The target is a glyoxalase superfamily protein from Brevundimonas aveniformis.

Target sequence: MTDWYARPIFAVADVPVALAYYVDRLGFTCDWSFDEAGVTFVAQVSRAGCEIILGSQWPDRNGQSTLFVSLDLPVLEALRDELETRKVDIEAGWWGYDLMIVADPDGNRLYFPYPNAEVVEAS

Starting nanobody, numbered sequentially along the chain as the target is: QVQLVESGGGLVQPGGSLRLSCVASGFTFSRYYDNWFRQAPGKEREFVAGVSSSGSYTYYADSVKGRFTVSRDDAKNTVYLQMNSLKPEDTGVYYCKRLVLRTQKSLWGQGTQVTVSS

Here is the predicted structure of the unmutated complex.
């Protein structure tokens, strides 16, 4: 038996550009990258167990991905303060939850839900 | 435009208590969270605690959980931070912040100094 291990793949036009954004603006780290003919075409970034593969092999799919990232409120508010300090654009949204939405340069989106005010913690 | 004003800071010995107040000068008609942040000299600002506009949901940083309590008094348009069992590492300027959820915009107060020292 083997536990499943999943990582989203975000299509991006320019992996070095996207990588710099995730690392420098969103506070991810680069786990690995791979070059072909001197061009980086795939890399993995991670932060606190969230792992994303950035790839340039599917140009027709650039910027079309959404990842729903659920964080405890203290962690979410700390992240928000960090992003505001770095002047990251934050979009507002709604998908059954109020959302903090952060887009990468290609338009791939990270959705960070805020809990509904009437949600009662389960015992 | 809503303005937030903190008060209640001061000098206190370790193990002591303080209650901070954050008074809002107006009403916000959509859902919001009122948060407390703090910043010690030479350190990054950090999240402390927060409460939803309804008062039904409260949340805390691990470093203060069990010692600090956030609450609201809607009649006074005020959010409180009750700080018990204070430690020297709780020293810093405490800020209240209102996050309006629909717009994702933050409003900040000017801060109040809390010093925990023998």
């Amino acid at each position: 038996m083997t536990d499943w291990y999943a990582r989203p793949i975000f299509a991006v036009a320019d992996v070095p550009v996207a990588l710099a954004y995730y690392v420098d603006r969103l506070g991810f780290t680069c786990d690995w990258s791979f070059d072909e003919a001197g061009v980086t075409f795939v890399a993995q970034v991670s932060r606190a167990g969230c792992e994303i593969i950035l790839g340039s092999q599917w140009p027709d799919r650039n910027g079309q991905s959404t990842l729903f990232v659920s964080l405890d409120l203290p962690v979410l508010e700390a992240l928000r303060d960090e992003l505001e300090t770095r002047k990251v654009d934050i979009e507002a949204g709604w998908w059954g939850y109020d959302l903090m939405i952060v887009a990468d340069p290609d338009g791939n989106r990270l959705y960070f839900p805020y809990p509904n005010a009437e949600v009662v913690e389960a015992s | 435009q809503v303005q937030l004003v903190e008060s209640g800071g001061g000098l206190v010995q370790p193990g002591g208590s303080l209650r901070l107040s954050c008074v809002a000068s107006g009403f916000t008609f959509s859902r919001y969270y009122d948060n407390w942040f703090r910043q010690a000299p030479g350190k990054e600002r950090e999240f402390v605690a927060g409460v939803s506009s309804s008062g039904s949901y409260t949340y805390y940083a691990d470093s203060v959980k069990g010692r600090f309590t956030v609450s609201r008094d809607d009649a006074k348009n005020t959010v409180y931070l009750q700080m018990n069992s204070l430690k020297p590492e709780d020293t810093g300027v405490y800020y209240c912040k209102r996050l309006v959820l629909r717009t994702q915009k933050s409003l900040w107060g000017q801060g109040t100094q809390v010093t925990v020292s023998s």

All structures and binding changes described here are a computer model's predictions, and none has been measured.

## Step 1: Leu101 and Thr103

What happens when the binder's CDR3 takes proline in place of Leu101 and serine in place of Thr103? The pair is predicted to impair binding severely. Leu101 rests against the target's Asp98 and Tyr114, while Thr103 only grazes its Ala92. The variant has no reliable placement on the target. Proline shortens the side chain and constrains the backbone, making it the likelier culprit, though the mutations are not separated. The starting design remains the template, the best design so far on which each step builds.

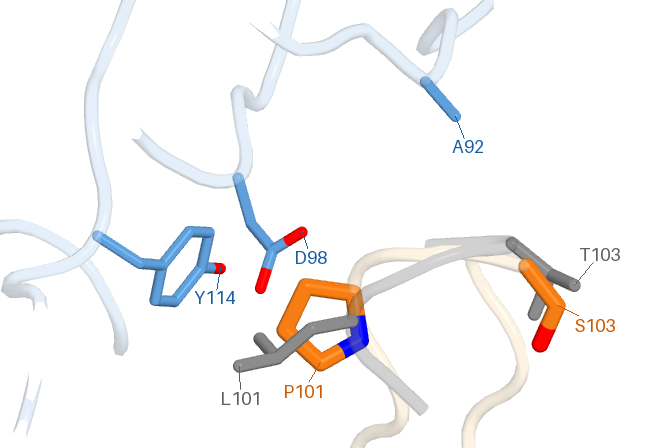
Proline in place of Leu101 and serine in place of Thr103 near target Ala92, Asp98 and Tyr114, with old side chains gray, new ones orange and target residues blue. In every panel, a dashed line is a polar contact in that particular model; the text goes by what most predictions agree on, which may be fewer bonds.

## Step 2: Ser56

How does arginine fare in place of Ser56, in CDR2? It is predicted to improve binding. Serine hardly reaches Ala117, in a target helix, whereas arginine lies against it. The longer side chain probably helps by covering more surface, since no salt bridge appears. Arg56 joins the template.

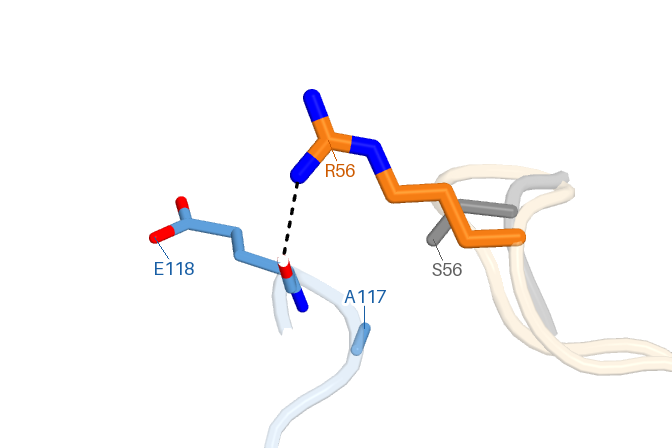
Arginine in place of Ser56, with target Ala117 and Glu118.

## Step 3: Leu101 and Gln104

What about methionine in place of Leu101 and phenylalanine in place of Gln104, both in CDR3? Together they are predicted to impair binding greatly. Methionine keeps leucine's contacts with target Asp98 and Tyr114, so suspicion falls on position 104.

Gln104 nestles against the target's strand residues Ala92, Leu99 and Met100, and hydrogen bonds to the target's Arg80 and Leu99 backbone. Phenylalanine keeps the packing and a main-chain bond to Arg80, and also reaches target Ile90 and Tyr114, but its ring cannot make glutamine's side-chain hydrogen bonds. Contacts also shift around target Leu73 and Glu77. Extra packing seems a poor trade for the polar bonds, and the template stays unchanged.

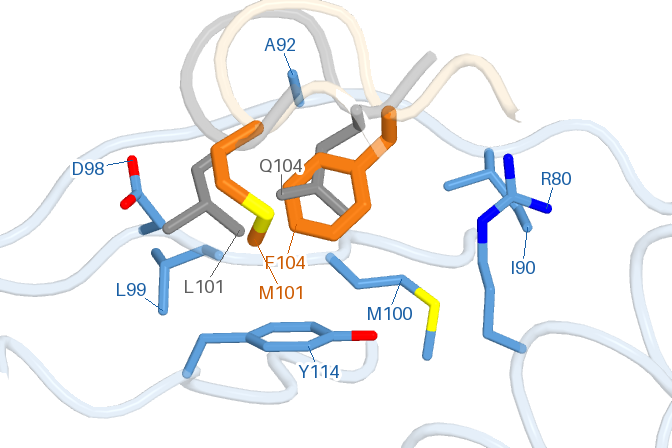
Phenylalanine in place of Gln104 and methionine in place of Leu101, with target Arg80, Ala92, Asp98, Leu99, Met100 and Tyr114.

## Step 4: Gln104

What does isoleucine in place of Gln104 do by itself? A large loss follows: it is predicted to impair binding, and the model cannot settle on a complex. Isoleucine is branched near the backbone and has no amide to bond with the target's Arg80 or Leu99 backbone. Hydrophobic bulk is apparently not enough here, so Gln104 stays.

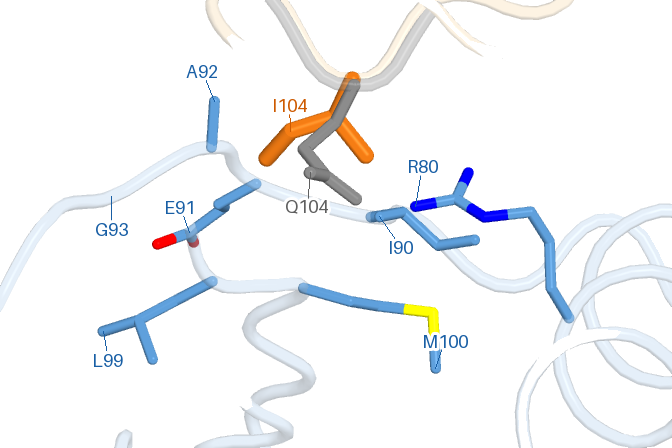
Isoleucine in place of Gln104, laid onto the template's pose near target Arg80, Ala92, Leu99 and Met100.

## Step 5: Gln104

And glycine in place of Gln104? This mutation is predicted to impair binding drastically, leaving the binder's position uncertain. Glycine removes the side chain, with its hydrogen bonds and its packing on the target's strands, and may loosen the loop. Since removing bulk is also costly, crowding alone is unlikely to explain the losses at this position. The template keeps glutamine.

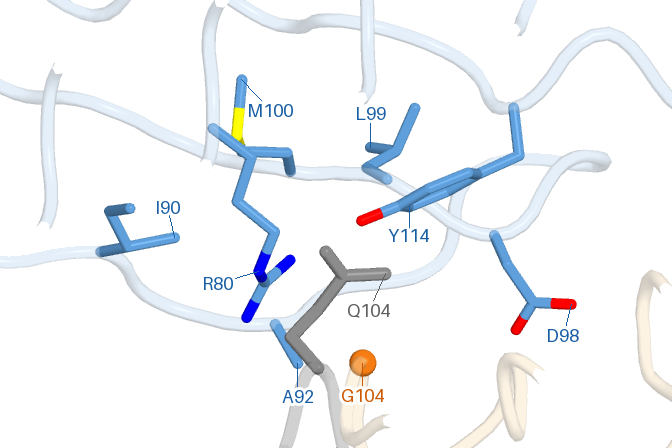
Glycine in place of Gln104, with target Arg80, Ala92, Leu99 and Met100.

## Step 6: Tyr33 and Ser106

What comes of threonine in place of Tyr33, in CDR1, with asparagine in place of Ser106, in CDR3? The combination is predicted to impair binding sharply. In the template, Tyr33 lies against the target's Leu73 and Tyr114, and Ser106 hydrogen bonds to its Glu84. No dependable complex emerges for the variant. Threonine is probably too small to replace the ring, but asparagine could contribute too. Neither is kept.

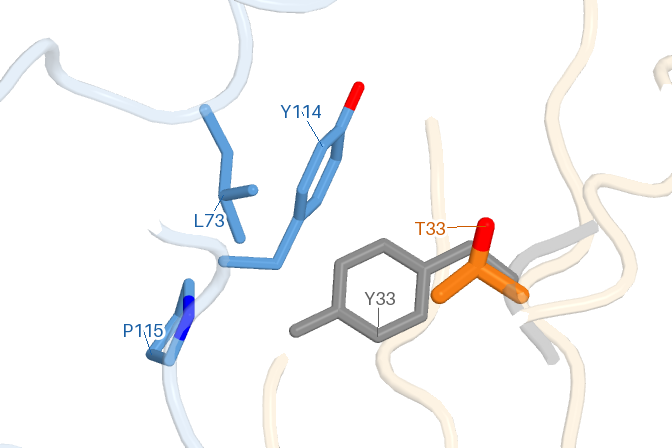
Threonine in place of Tyr33, laid onto the template's pose beside target Leu73, Tyr114 and Pro115.

## Step 7: Arg31 and Tyr33

How does CDR1 respond to glutamine in place of Arg31 and aspartate in place of Tyr33? These mutations are predicted to impair binding heavily, with no convincing arrangement of the complex. Arg31 forms a salt bridge with target Asp98, which neutral glutamine cannot reproduce. Aspartate puts a short, charged group where a ring covered the target's Leu73 and Tyr114. Either could account for the loss, and both are discarded.

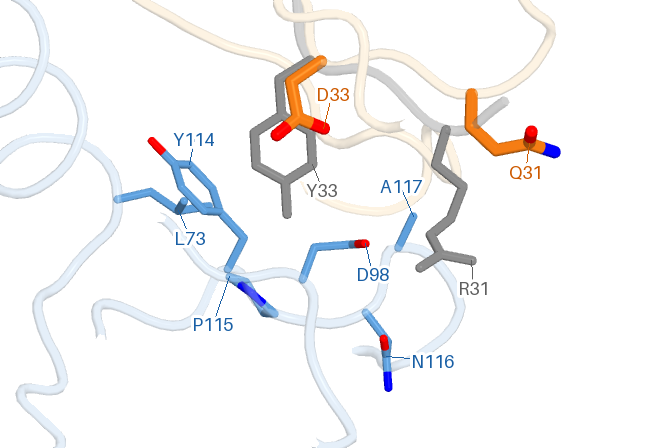
Glutamine in place of Arg31 and aspartate in place of Tyr33, laid onto the template's pose near target Leu73, Asp98 and Tyr114.

## Step 8: Leu99 and Leu101

What if CDR3 carries glutamine in place of Leu99 and glutamate in place of Leu101? The change is predicted to impair binding by a wide margin, and the model finds no trustworthy fit. Both binder leucines touch the target's Tyr114, with Leu99 also against Arg80 and Leu101 against Asp98. Polar replacements would plausibly cover that aromatic ring less well, and glutamate may be repelled by Asp98. The leucines remain.

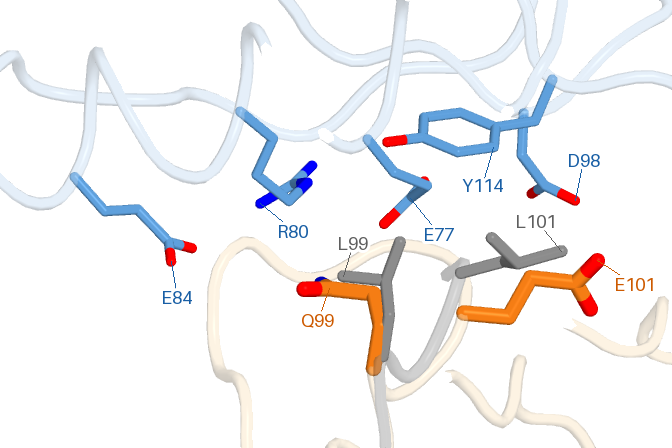
Glutamine in place of binder Leu99 and glutamate in place of Leu101, laid onto the template's pose near target Arg80, Asp98 and Tyr114.

## Step 9: Tyr33

What is the effect of lysine in place of Tyr33 alone? It is predicted to impair binding profoundly, and the binder has no clear resting place. Here the loss belongs to position 33 itself. Lysine is long, but flexible and charged, so the patch formed by target Leu73 and Tyr114 seems to prefer a flat, largely nonpolar partner. The template is unchanged.

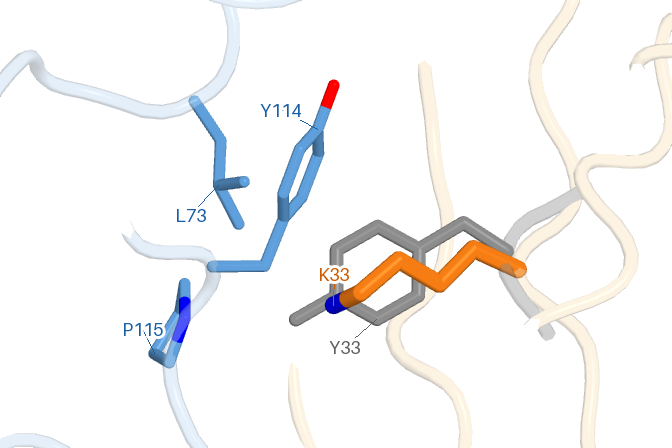
Lysine in place of Tyr33, laid onto the template's pose beside target Leu73, Tyr114 and Pro115.

## Step 10: Arg102 and Ser106

Where do glutamate in place of Arg102 and threonine in place of Ser106 take the design? This CDR3 pair is predicted to improve binding. Position 102 only brushes target Ala92 and Asp98, before and after, and threonine preserves serine's hydrogen bond to target Glu84.

The visible change is at the binder's Lys97, which moves its salt bridge from the target's Glu77 to Glu84 and no longer sits close to the target's positive Arg80. Relief of that repulsion may explain the gain, though neither mutation can be credited separately. Both enter the template.

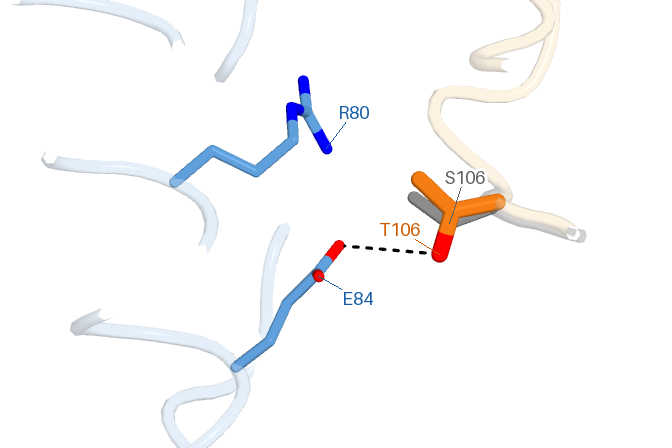
Threonine in place of Ser106, with target Arg80 and Glu84.

## Step 11: Tyr57

What does leucine in place of Tyr57 do in CDR2? It is predicted to leave binding about the same. Tyrosine leans on the target's Pro115, while leucine meets its Leu73, exchanging one nonpolar contact for another. The binder's Tyr33 gains a hydrogen bond to the Pro115 backbone, but its Lys97 returns to the vicinity of target Arg80. These shifts may offset each other, and the mutation is not adopted here.

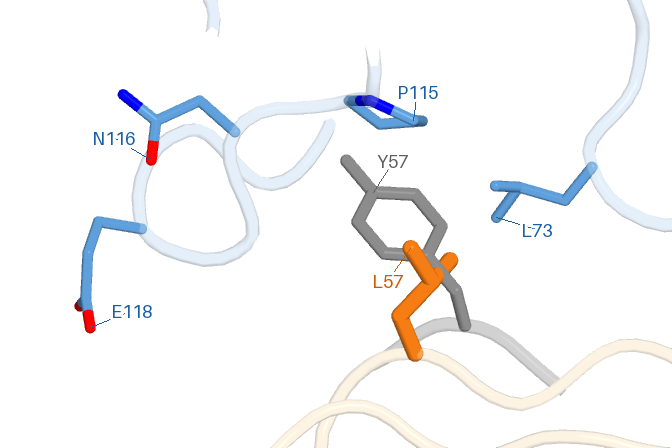
Leucine in place of Tyr57, with target Leu73 and Pro115.

## Step 12: Ser30

How about glutamine in place of Ser30, in CDR1? Predicted binding is essentially unchanged. Neither residue makes lasting contact with the target, which probably explains the indifference. A new contact between the binder's framework Phe47 and target Ala78 brings no evident benefit, and Ser30 stays.

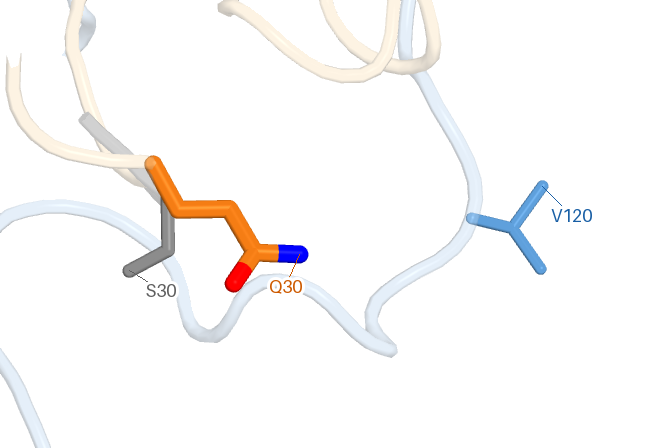
Glutamine in place of Ser30, with target Val120.

## Step 13: Leu101 and Gln104

What results from isoleucine in place of Leu101 with phenylalanine in place of Gln104? They are predicted to impair binding substantially. Isoleucine loses the target's Tyr114 and scarcely reaches Asp98. Phenylalanine lies against target Arg80, Glu91, Ala92 and Met100 but makes none of glutamine's hydrogen bonds, and the bridge from binder Lys97 to target Glu84 disappears. Both positions give something up, so the blame cannot be divided. The template stands.

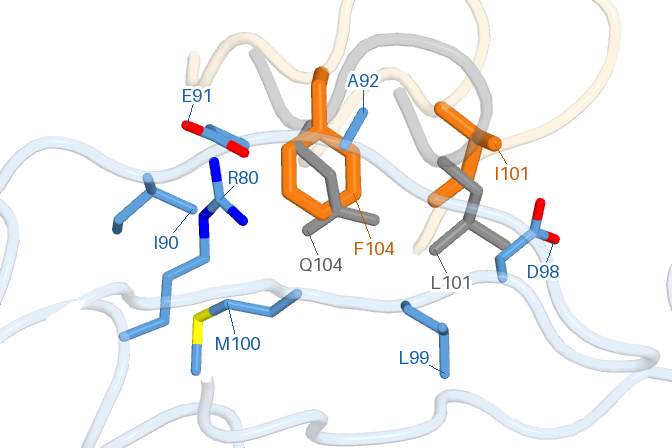
Phenylalanine in place of Gln104 and isoleucine in place of Leu101, with target Arg80, Glu91, Ala92, Asp98 and Met100.

## Step 14: Ser54 and Tyr57

What happens in CDR2 with arginine in place of Ser54 and leucine in place of Tyr57? The pair is predicted to make little difference to binding. Serine has no steady partner, whereas arginine forms a salt bridge with target Glu118. Leucine again trades the target's Pro115 for Leu73, and binder Tyr33 again bonds to the Pro115 backbone. The new bridge may be exposed to water, where such pairs often add little. Neither mutation is carried forward.

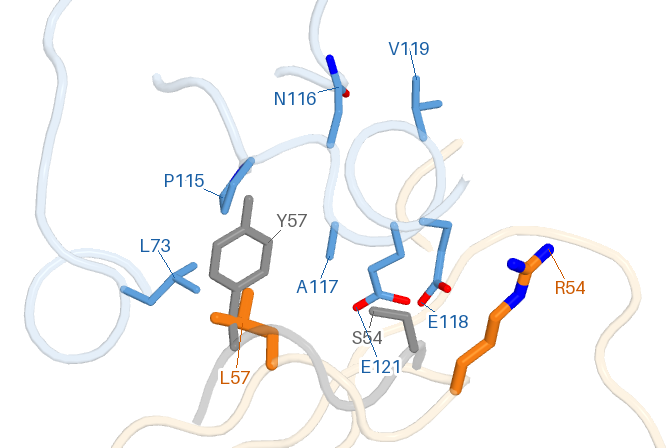
Leucine in place of Tyr57 and arginine in place of Ser54, with target Leu73, Pro115 and Glu118.

## Step 15: Phe29, Tyr33 and Tyr57

What of aspartate in place of Phe29 and phenylalanine in place of Tyr33, in CDR1, plus leucine in place of Tyr57? The trio is predicted to improve binding. Position 29 has no persistent target contact with either residue. Phe33 keeps the ring against the target's Leu73 and Tyr114 and adds Pro115, which Leu57 now touches as Tyr57 did.

Fuller nonpolar packing around Pro115 is a plausible reason. Leucine alone was neutral, but the gain cannot be assigned to any single mutation. All three join the template.

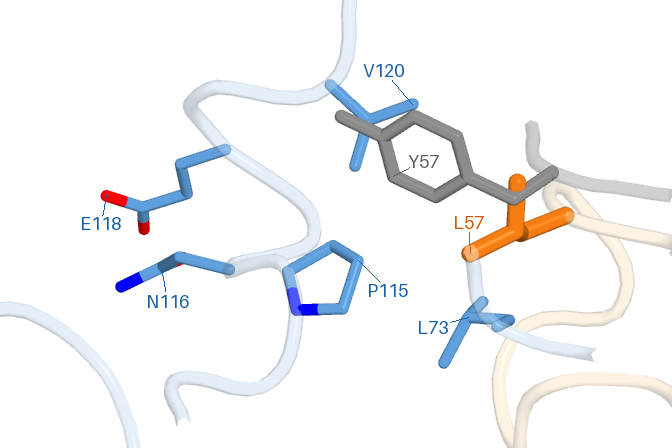
Leucine in place of Tyr57, with target Leu73 and Pro115.

## The resulting design and its target

The best design overall carries Asp29, Phe33, Arg56, Leu57, Glu102 and Thr106. It is predicted to bind far better than the starting nanobody, through a confidently modelled interface.

Final sequence: QVQLVESGGGLVQPGGSLRLSCVASGFTDSRYFDNWFRQAPGKEREFVAGVSSSGRLTYYADSVKGRFTVSRDDAKNTVYLQMNSLKPEDTGVYYCKRLVLETQKTLWGQGTQVTVSS

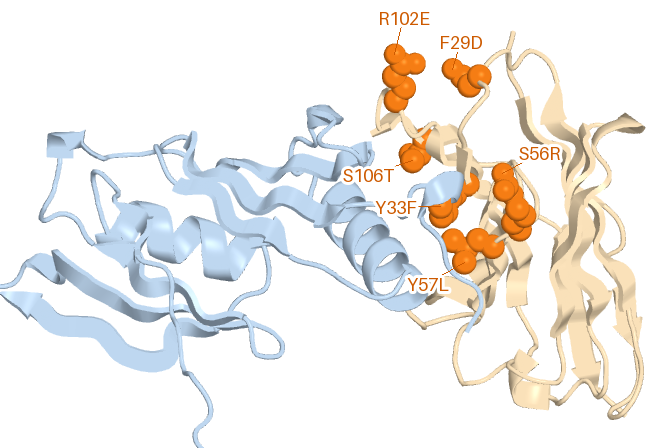
The whole final complex, with the target pale blue, the binder pale orange and side chains that differ from the start as orange spheres.

The predictions favor nonpolar cover for the target's Leu73, Tyr114 and Pro115: an aromatic ring at binder position 33, leucines at 99 and 101, and leucine or tyrosine at 57. They strongly favor glutamine at 104, which both packs against the target's strands and hydrogen bonds to its Arg80 and Leu99 backbone.

Acidic target residues are met by positive or polar partners: Asp98 by binder Arg31, Glu84 by Lys97 and a small hydroxyl side chain at 106, Glu77 by Asn35, and Asp81 by Arg45. The binder's Phe37, Phe47, Tyr59 and Trp108 pack along the target's helical surface from Leu73 to Asp81, although no step tests them. Arginine is favored over serine at 56, even though its contact with target Ala117 is not evident in the final complex.

The predictions argue against replacing Gln104, putting small or charged residues at 33, or making both CDR3 leucines polar, and they hint that positive charge is best kept away from target Arg80.